Designing an antibody Fv against an AsnC family transcriptional regulator

Target sequence: MGVSVIAPKEPRRSRPAADETSAAPYAAFDPIDRQILDLLQTDGRIKLSELGRRVRLSPAAVTERVRRLEESGAVTGYGARVSPARLGYGLQAFIRVNPHGGHTLKHPRTLELTARPEVLEVHHVVGQDCWILKVAVTDTVHLEEILEQTSALGRTTTSIVLSTPVEGKPLLPPDRKRP

Starting Fv, numbered sequentially along the heavy (H:) and light (L:) chains: VH: EVQLQESGPSLVKPSQTLSLTCSVTGDSVKSNIWSWIRKFPGNKLEYMGYIAPKGETFYHPSLKSRISITRDTSKNQHYLQLSSVTTEDTATYYCANFALTYWGEGTLVTVSA VL: DIVLTQSPATLSVTPGDSVSLSCRASQSVSDYLHWYQQKSHESPRLLIKYANKLMSGIPSRFSGSGSGTDFTLSINSVETEDFGMYFCQQAYTQNMTFGGGTKLEIK

The predicted pose of the binder on its target:
């Protein structure tokens, strides 16, 4: 009596509760995966039937490809992009913080700041100014309110955004021709 | 307006796991920090922990071995699980935002045989 | 844990009286101390942040003072809606803690 068990045909990059330290880097994306990533980042509402048509795959094949990209974590989510100006936010700024006196990113006062809806991004970076906040505010009075709260955490350096010539560019896997 | 509502069983047996849901309207569970607090008989409040936008958690050290705070961003809910409960876990449980400016109505959970 | 000791446990007053509620911390919490009110069958309500910053919508008869280890919540001319529990809370450390409460009740 033979055993006829066949393992799943498709390779898996993620493991359920498996040892993440043994996971190889994500496999190289093939040209179809690269097209899918580009189209999804250009139009996240593209219908799967249209996506399949553009990359020359059946609806079933493209559905499976997209699911694999989502399950592997290459595609982390979908969302609308908005115009801050149309929502009433007339200014954007980057605030660099050199924290003082025991303030960490997990300190309650820091968390209260970063939980504000105006704080769009918080980055922990190398250097003396080791926090960078991206904020959107209505005007300079509103910016001052955030700066007053931020200054309790450390020294700040603020850069008001004058314009954003490049934004939202699709990010594709690196060119494998690189040595 | 942000509104929070706790739900779950009002009676839990000792050694079981207490599981509560916080439903959030008027704000996104994904983009904010959400807390659990409980109030014991005798009016003692305890901050239990939080979950942050990237899924990071903080738990009160006395609860760390038994507590789990998780979320489902598609349902706009976050959850409290407290394992191996005893009668000392009888309390009113609140969910709140991190700044503690918005609170749910609270739900009394009694742990009794 | 940072222990916050509130006193008195109960304070009985007549409407119109002025009162002070004490909160003492087991170690310095700088000005990272907040005050809450909780009436019967209601959730807690934040009154004061950072020792002395009155929240929007809270009547001006409420005020807070202190820093370090000794803090005071004052109510000038108590009104009937002010009766209930009052809690202090420190946010100096990630392991935030509450005081045991003071019950403000009608004499």

All structures and effects on binding are computed predictions, not measurements.

1. Problem: What do L:D31Y in CDR-L1 and L:Q94I in CDR-L3 do to the starting design? Solution: Predicted affinity is far lower, so the start remains the incumbent, the best design so far. L:D31 forms a salt bridge with target R109, which tyrosine cannot reproduce, while L:Q94 only grazes target K106 and P108. The variant cannot be placed reliably on the target, and neither replacement can be blamed alone.

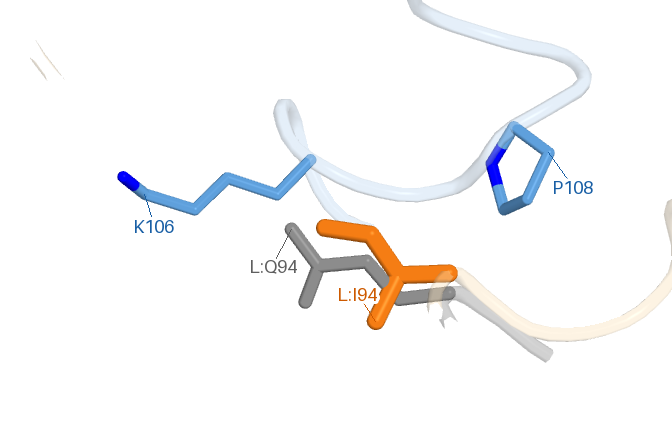
L:Q94I is overlaid on the earlier design's pose near target K106 and P108, with the old side chain gray, the new one orange and target residues blue. Only one of the repeated predictions is pictured each time, with dashes for its possible hydrogen bonds; only those that persist from model to model count as bonds in the text.

2. Problem: How does H:Y50S in CDR-H2 fare with L:Y92H in CDR-L3? Solution: The calculation disfavors the pair, and the incumbent stays. H:Y50 rests against target L111, and L:Y92 makes a backbone hydrogen bond to target H107. The new contacts are uncertain. Serine may be too small to cover the leucine, though the histidine could also contribute.

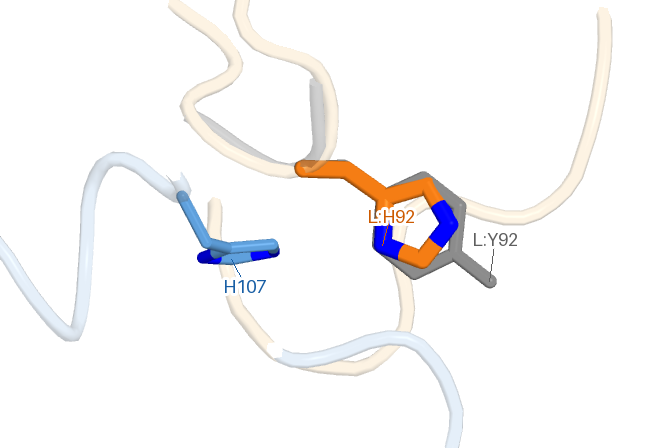
L:Y92H is overlaid on the earlier design's pose beside target H107.

3. Problem: What happens with L:Y92E alone? Solution: Predicted affinity is higher, and this design becomes the incumbent. Glutamate keeps the backbone hydrogen bond to target H107, so that bond does not need an aromatic ring. The Fv repositions, bringing L:Q94 against target K106 and losing the salt bridge from L:D31 to target R109. A negative charge may suit a patch bearing lysine and arginine, although L:E92 makes no salt bridge itself.

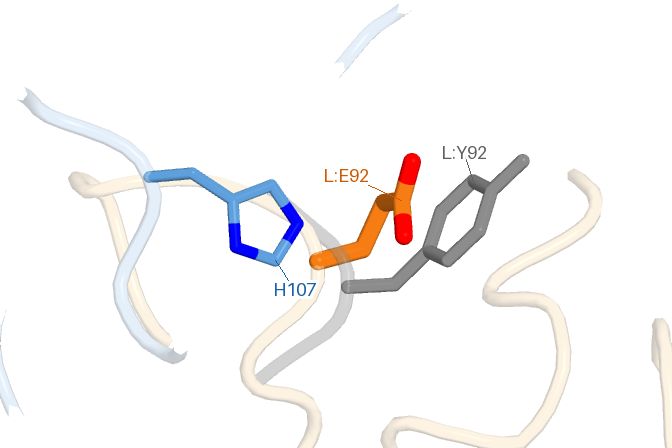
L:Y92E is shown with target H107.

4. Problem: What follows from H:F98Y in CDR-H3 together with L:Y50L in CDR-L2? Solution: This design is strongly disfavored and is dropped. In the incumbent, H:F98 sits against target P108, L111 and E112, while L:Y50 lies against target R109 and hydrogen bonds to E112. One replacement adds a hydroxyl to a largely nonpolar contact, and the other removes a ring and its hydrogen-bonding group. No dependable binding arrangement emerges, and either change could be costly.

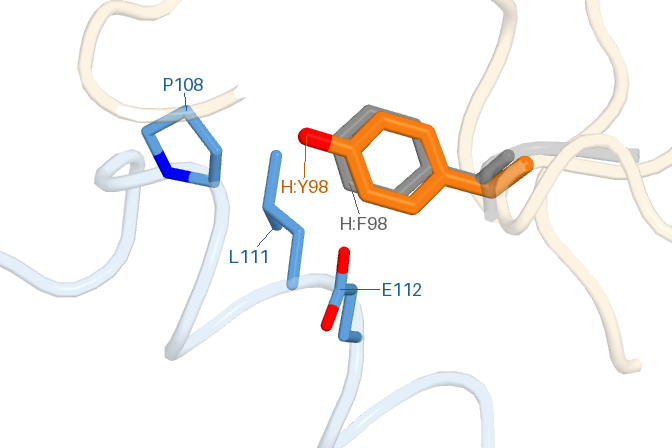
H:F98Y is shown with target P108, L111 and E112.

5. Problem: How does the single replacement H:F98P compare with the incumbent? Solution: Its predicted affinity is much lower, and phenylalanine stays. The complex is too uncertain to assign new contacts. Proline probably cannot fill the space against target P108, L111 and E112, and its constrained backbone may distort CDR-H3.

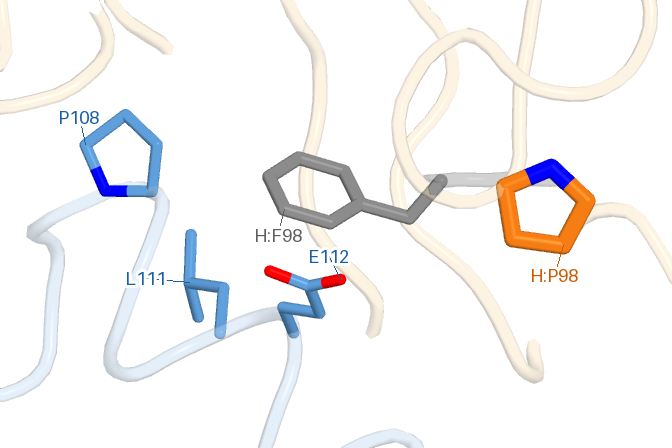
H:F98P appears beside target P108, L111 and E112.

6. Problem: What is the effect of H:P53Q in CDR-H2 with L:A91V in CDR-L3? Solution: The calculation favors this design, and both replacements enter the incumbent. H:P53 has no consistent target contact, whereas glutamine reaches the backbone of target T114 with a hydrogen bond. L:A91 rests on target P108, but in the adjusted pose valine only brushes P108 and H107. The added hydrogen bond is a plausible source of the gain, although neither replacement is tested alone.

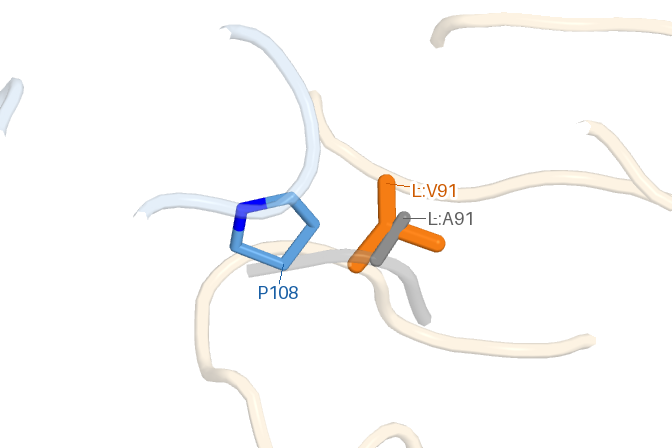
L:A91V is shown with target P108.

7. Problem: What comes of combining H:Y50D and L:Y50N? Solution: Predicted affinity is far lower, so both tyrosines stay. H:Y50 covers target L111, and L:Y50 engages target R109 and E112. The variant has no trustworthy placement, but aspartate seems a poor partner for leucine, and asparagine is probably too short to make both light-chain contacts.

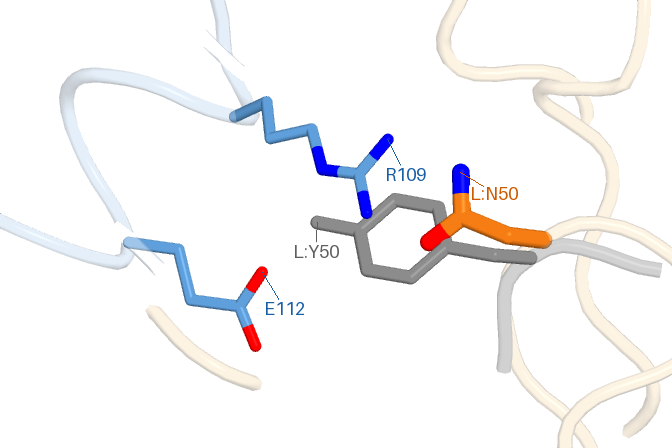
L:Y50N is overlaid on the earlier design's pose near target R109 and E112.

8. Problem: What does H:G55A in CDR-H2 do? Solution: Predicted affinity is about the same, and the incumbent is kept. The Fv settles differently, but neither glycine nor alanine holds a contact with the target, so the added methyl group appears to have little to act on.

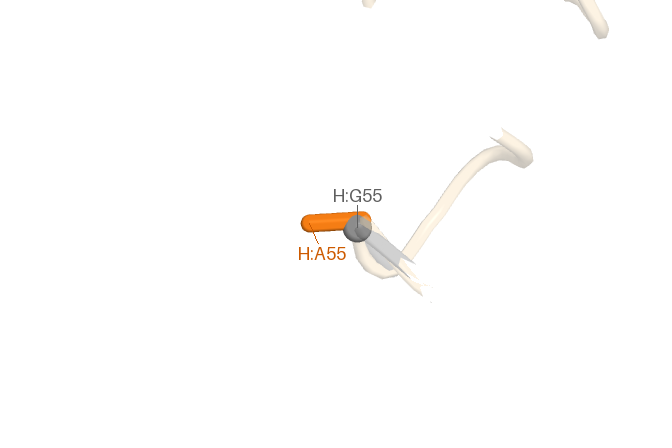
H:G55A is shown with no target residue near enough to draw.

9. Problem: How do H:A52D in CDR-H2 and L:S30K in CDR-L1 fare together? Solution: The calculation has no clear preference, and neither is carried forward. Both original residues lack a regular target partner. After the Fv moves, H:D52 forms a salt bridge with target K106, and L:K30 hydrogen bonds to the backbone of target G101. H:E56 also pairs with K106, and L:E92 gains a hydrogen bond to target H107. These contacts do not explain the flat result; the cost of removing water from charged groups may offset them.

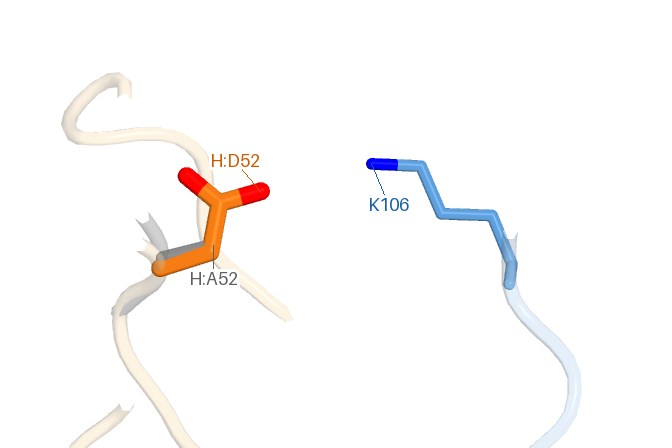
H:A52D is shown with target K106.

10. Problem: What happens when CDR-H3 takes both H:F98I and H:L100M? Solution: Predicted affinity is higher, making this the new incumbent. Where phenylalanine meets target P108, L111 and E112, isoleucine keeps only L111. Neither leucine nor methionine at H:100 has a persistent target contact. As the Fv resettles, H:A99 comes against target E112 and L:E92 gains a hydrogen bond to target H107. A smaller hydrophobic side chain may let its neighbors fit better, but the credit belongs to the pair.

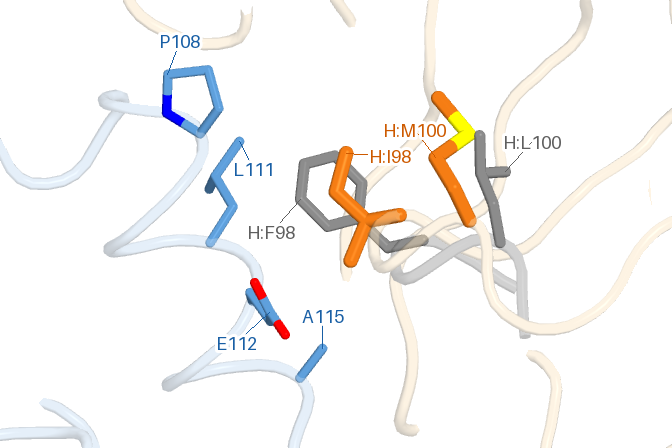
H:F98I and H:L100M are shown with target P108, L111, E112 and A115.

11. Problem: What results from H:G55Y with L:D31Q? Solution: The pair is heavily disfavored by the calculation and is discarded. In the incumbent, H:G55 has no stable target partner and L:D31 only skims target R109. The variant's placement is unresolved, and these sparse contacts do not explain so large a loss. A bulky ring in place of glycine, or the loss of negative charge near R109, might be responsible.

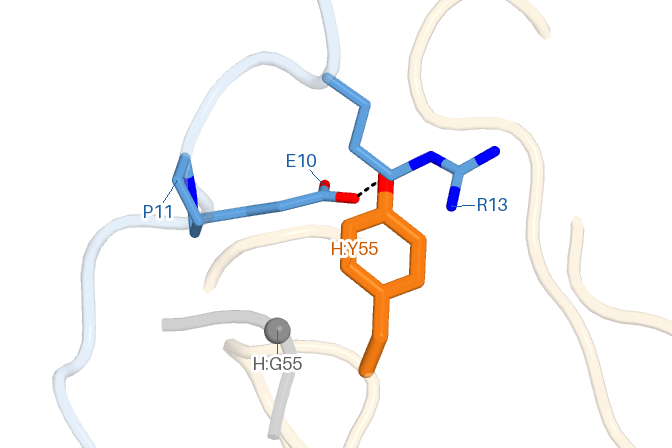
H:G55Y is shown with target E10, P11 and R13.

12. Problem: How does the design respond to H:S31G in CDR-H1? Solution: Predicted affinity is essentially unchanged, and serine stays. It lightly touches target A115, and after a change in pose glycine grazes target T114 and A115. The side chain seems to contribute little at this edge of the site.

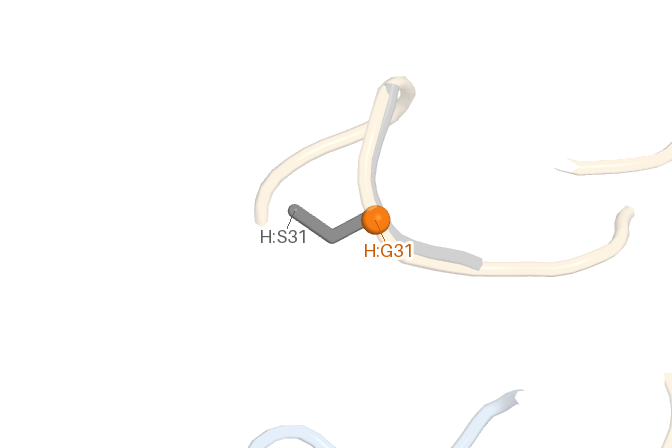
H:S31G is shown with no target residue within drawing distance.

13. Problem: What if H:S31G is paired with H:A52D? Solution: The calculation rates this design about level with the incumbent, which stays. Glycine, like serine, makes only glancing contact with target A115. Neither alanine nor aspartate at H:52 engages the target consistently, so the salt bridge to target K106 in design 9 appears to depend on its setting.

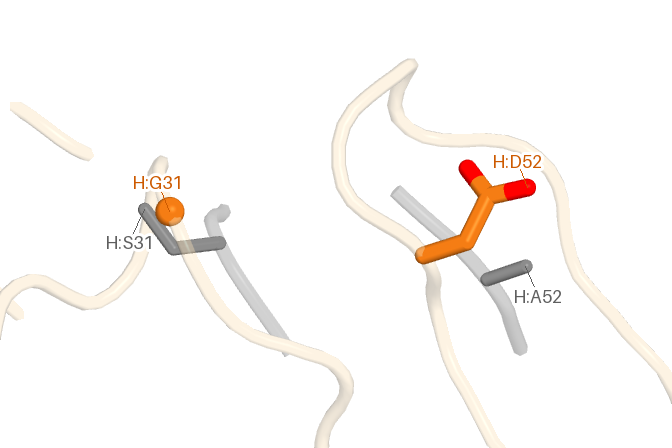
H:S31G and H:A52D are shown with no target residue close enough to include.

14. Problem: What is the outcome of H:Y50D with L:Y50T? Solution: Much lower predicted affinity rules the pair out. It removes the ring covering target L111 and the ring engaging target R109 and E112, and no reliable complex is obtained. Threonine offers a hydroxyl but probably lacks tyrosine's reach, though its effect cannot be separated from that of the aspartate.

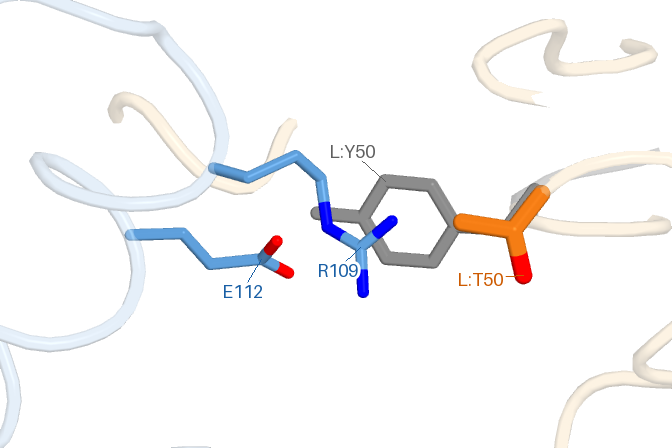
L:Y50T is shown with target R109 and E112.

15. Problem: How does H:G55A behave now that the incumbent carries H:I98 and H:M100? Solution: Predicted affinity again hardly moves, and glycine is retained. Neither residue keeps contact with the target. The position evidently accepts a methyl group, which does not show whether it accepts the tyrosine of design 11.

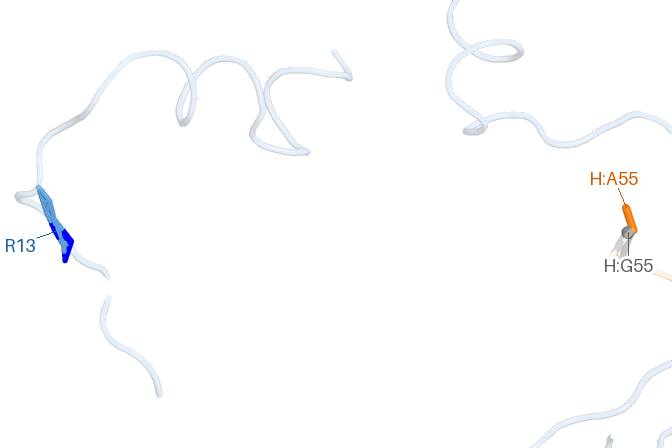
H:G55A is shown with target R13.

16. Problem: What does L:S30K do by itself? Solution: It is neither favored nor disfavored, so the incumbent stands. Serine has no lasting target contact, while lysine hydrogen bonds to the backbone of target G101, as in design 9. The bond may only just repay the cost of restraining a long, flexible side chain.

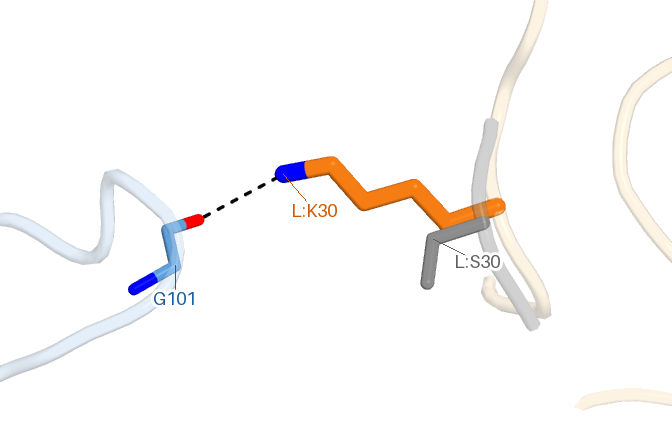
L:S30K is shown with target G101.

17. Problem: What is the effect of L:Y50L alone? Solution: Predicted affinity is far lower, and tyrosine stays. Leucine still lies against target R109, but the hydrogen bond to target E112 is gone and the Fv changes position. Nonpolar contact alone therefore seems insufficient here. This replacement could also account for the loss in design 4, leaving the effect of H:F98Y unknown.

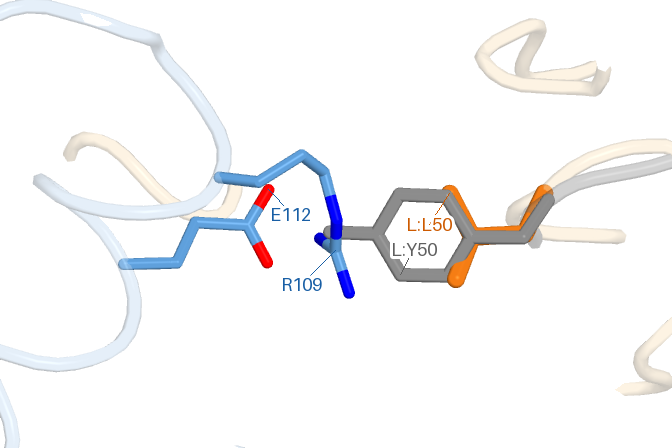
L:Y50L is shown with target R109 and E112.

The best overall is design 10, with far higher predicted affinity than the start and a confidently modelled interface. It carries H:P53Q, H:F98I, H:L100M, L:A91V and L:Y92E.

Final sequence: VH: EVQLQESGPSLVKPSQTLSLTCSVTGDSVKSNIWSWIRKFPGNKLEYMGYIAQKGETFYHPSLKSRISITRDTSKNQHYLQLSSVTTEDTATYYCANIAMTYWGEGTLVTVSA VL: DIVLTQSPATLSVTPGDSVSLSCRASQSVSDYLHWYQQKSHESPRLLIKYANKLMSGIPSRFSGSGSGTDFTLSINSVETEDFGMYFCQQVETQNMTFGGGTKLEIK

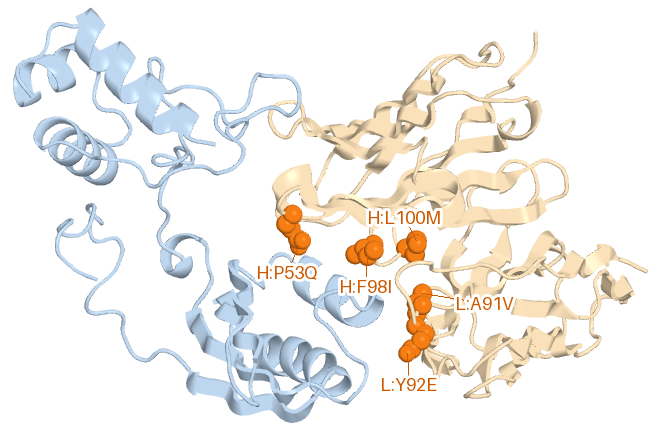
The whole final complex has the target in pale blue and the binder in pale orange, with side chains that differ from the start as orange spheres.

Against this target, the predictions favor hydrophobic cover for helical residues P108, L111 and A115, bordered by polar contacts. H:I33, H:Y50 and H:I98 surround target L111, with H:I33 also reaching A115 and L:M96 covering P108. The clearest preference is for tyrosine at L:50, which both lies against target R109 and hydrogen bonds to target E112. That glutamate also forms a salt bridge with framework residue L:K49 and touches H:A99.

At the adjoining target loop, the favored design uses the aromatic L:Y32 against H103, H107 and nearby R109, with a hydrogen bond to H103. Glutamate at L:92 hydrogen bonds to target H107, and L:Q94 rests on target K106. Glutamine at H:53, which reaches the backbone of target T114, is favored together with L:V91, as isoleucine at H:98 is with H:M100.

The predictions argue against proline at H:98 and leucine at L:50. They also disfavor every design that replaces H:Y50 or L:D31, though these are only changed in pairs. Small changes at H:31 and H:55, and extra polar contacts from H:52 or L:30, bring no clear predicted gain.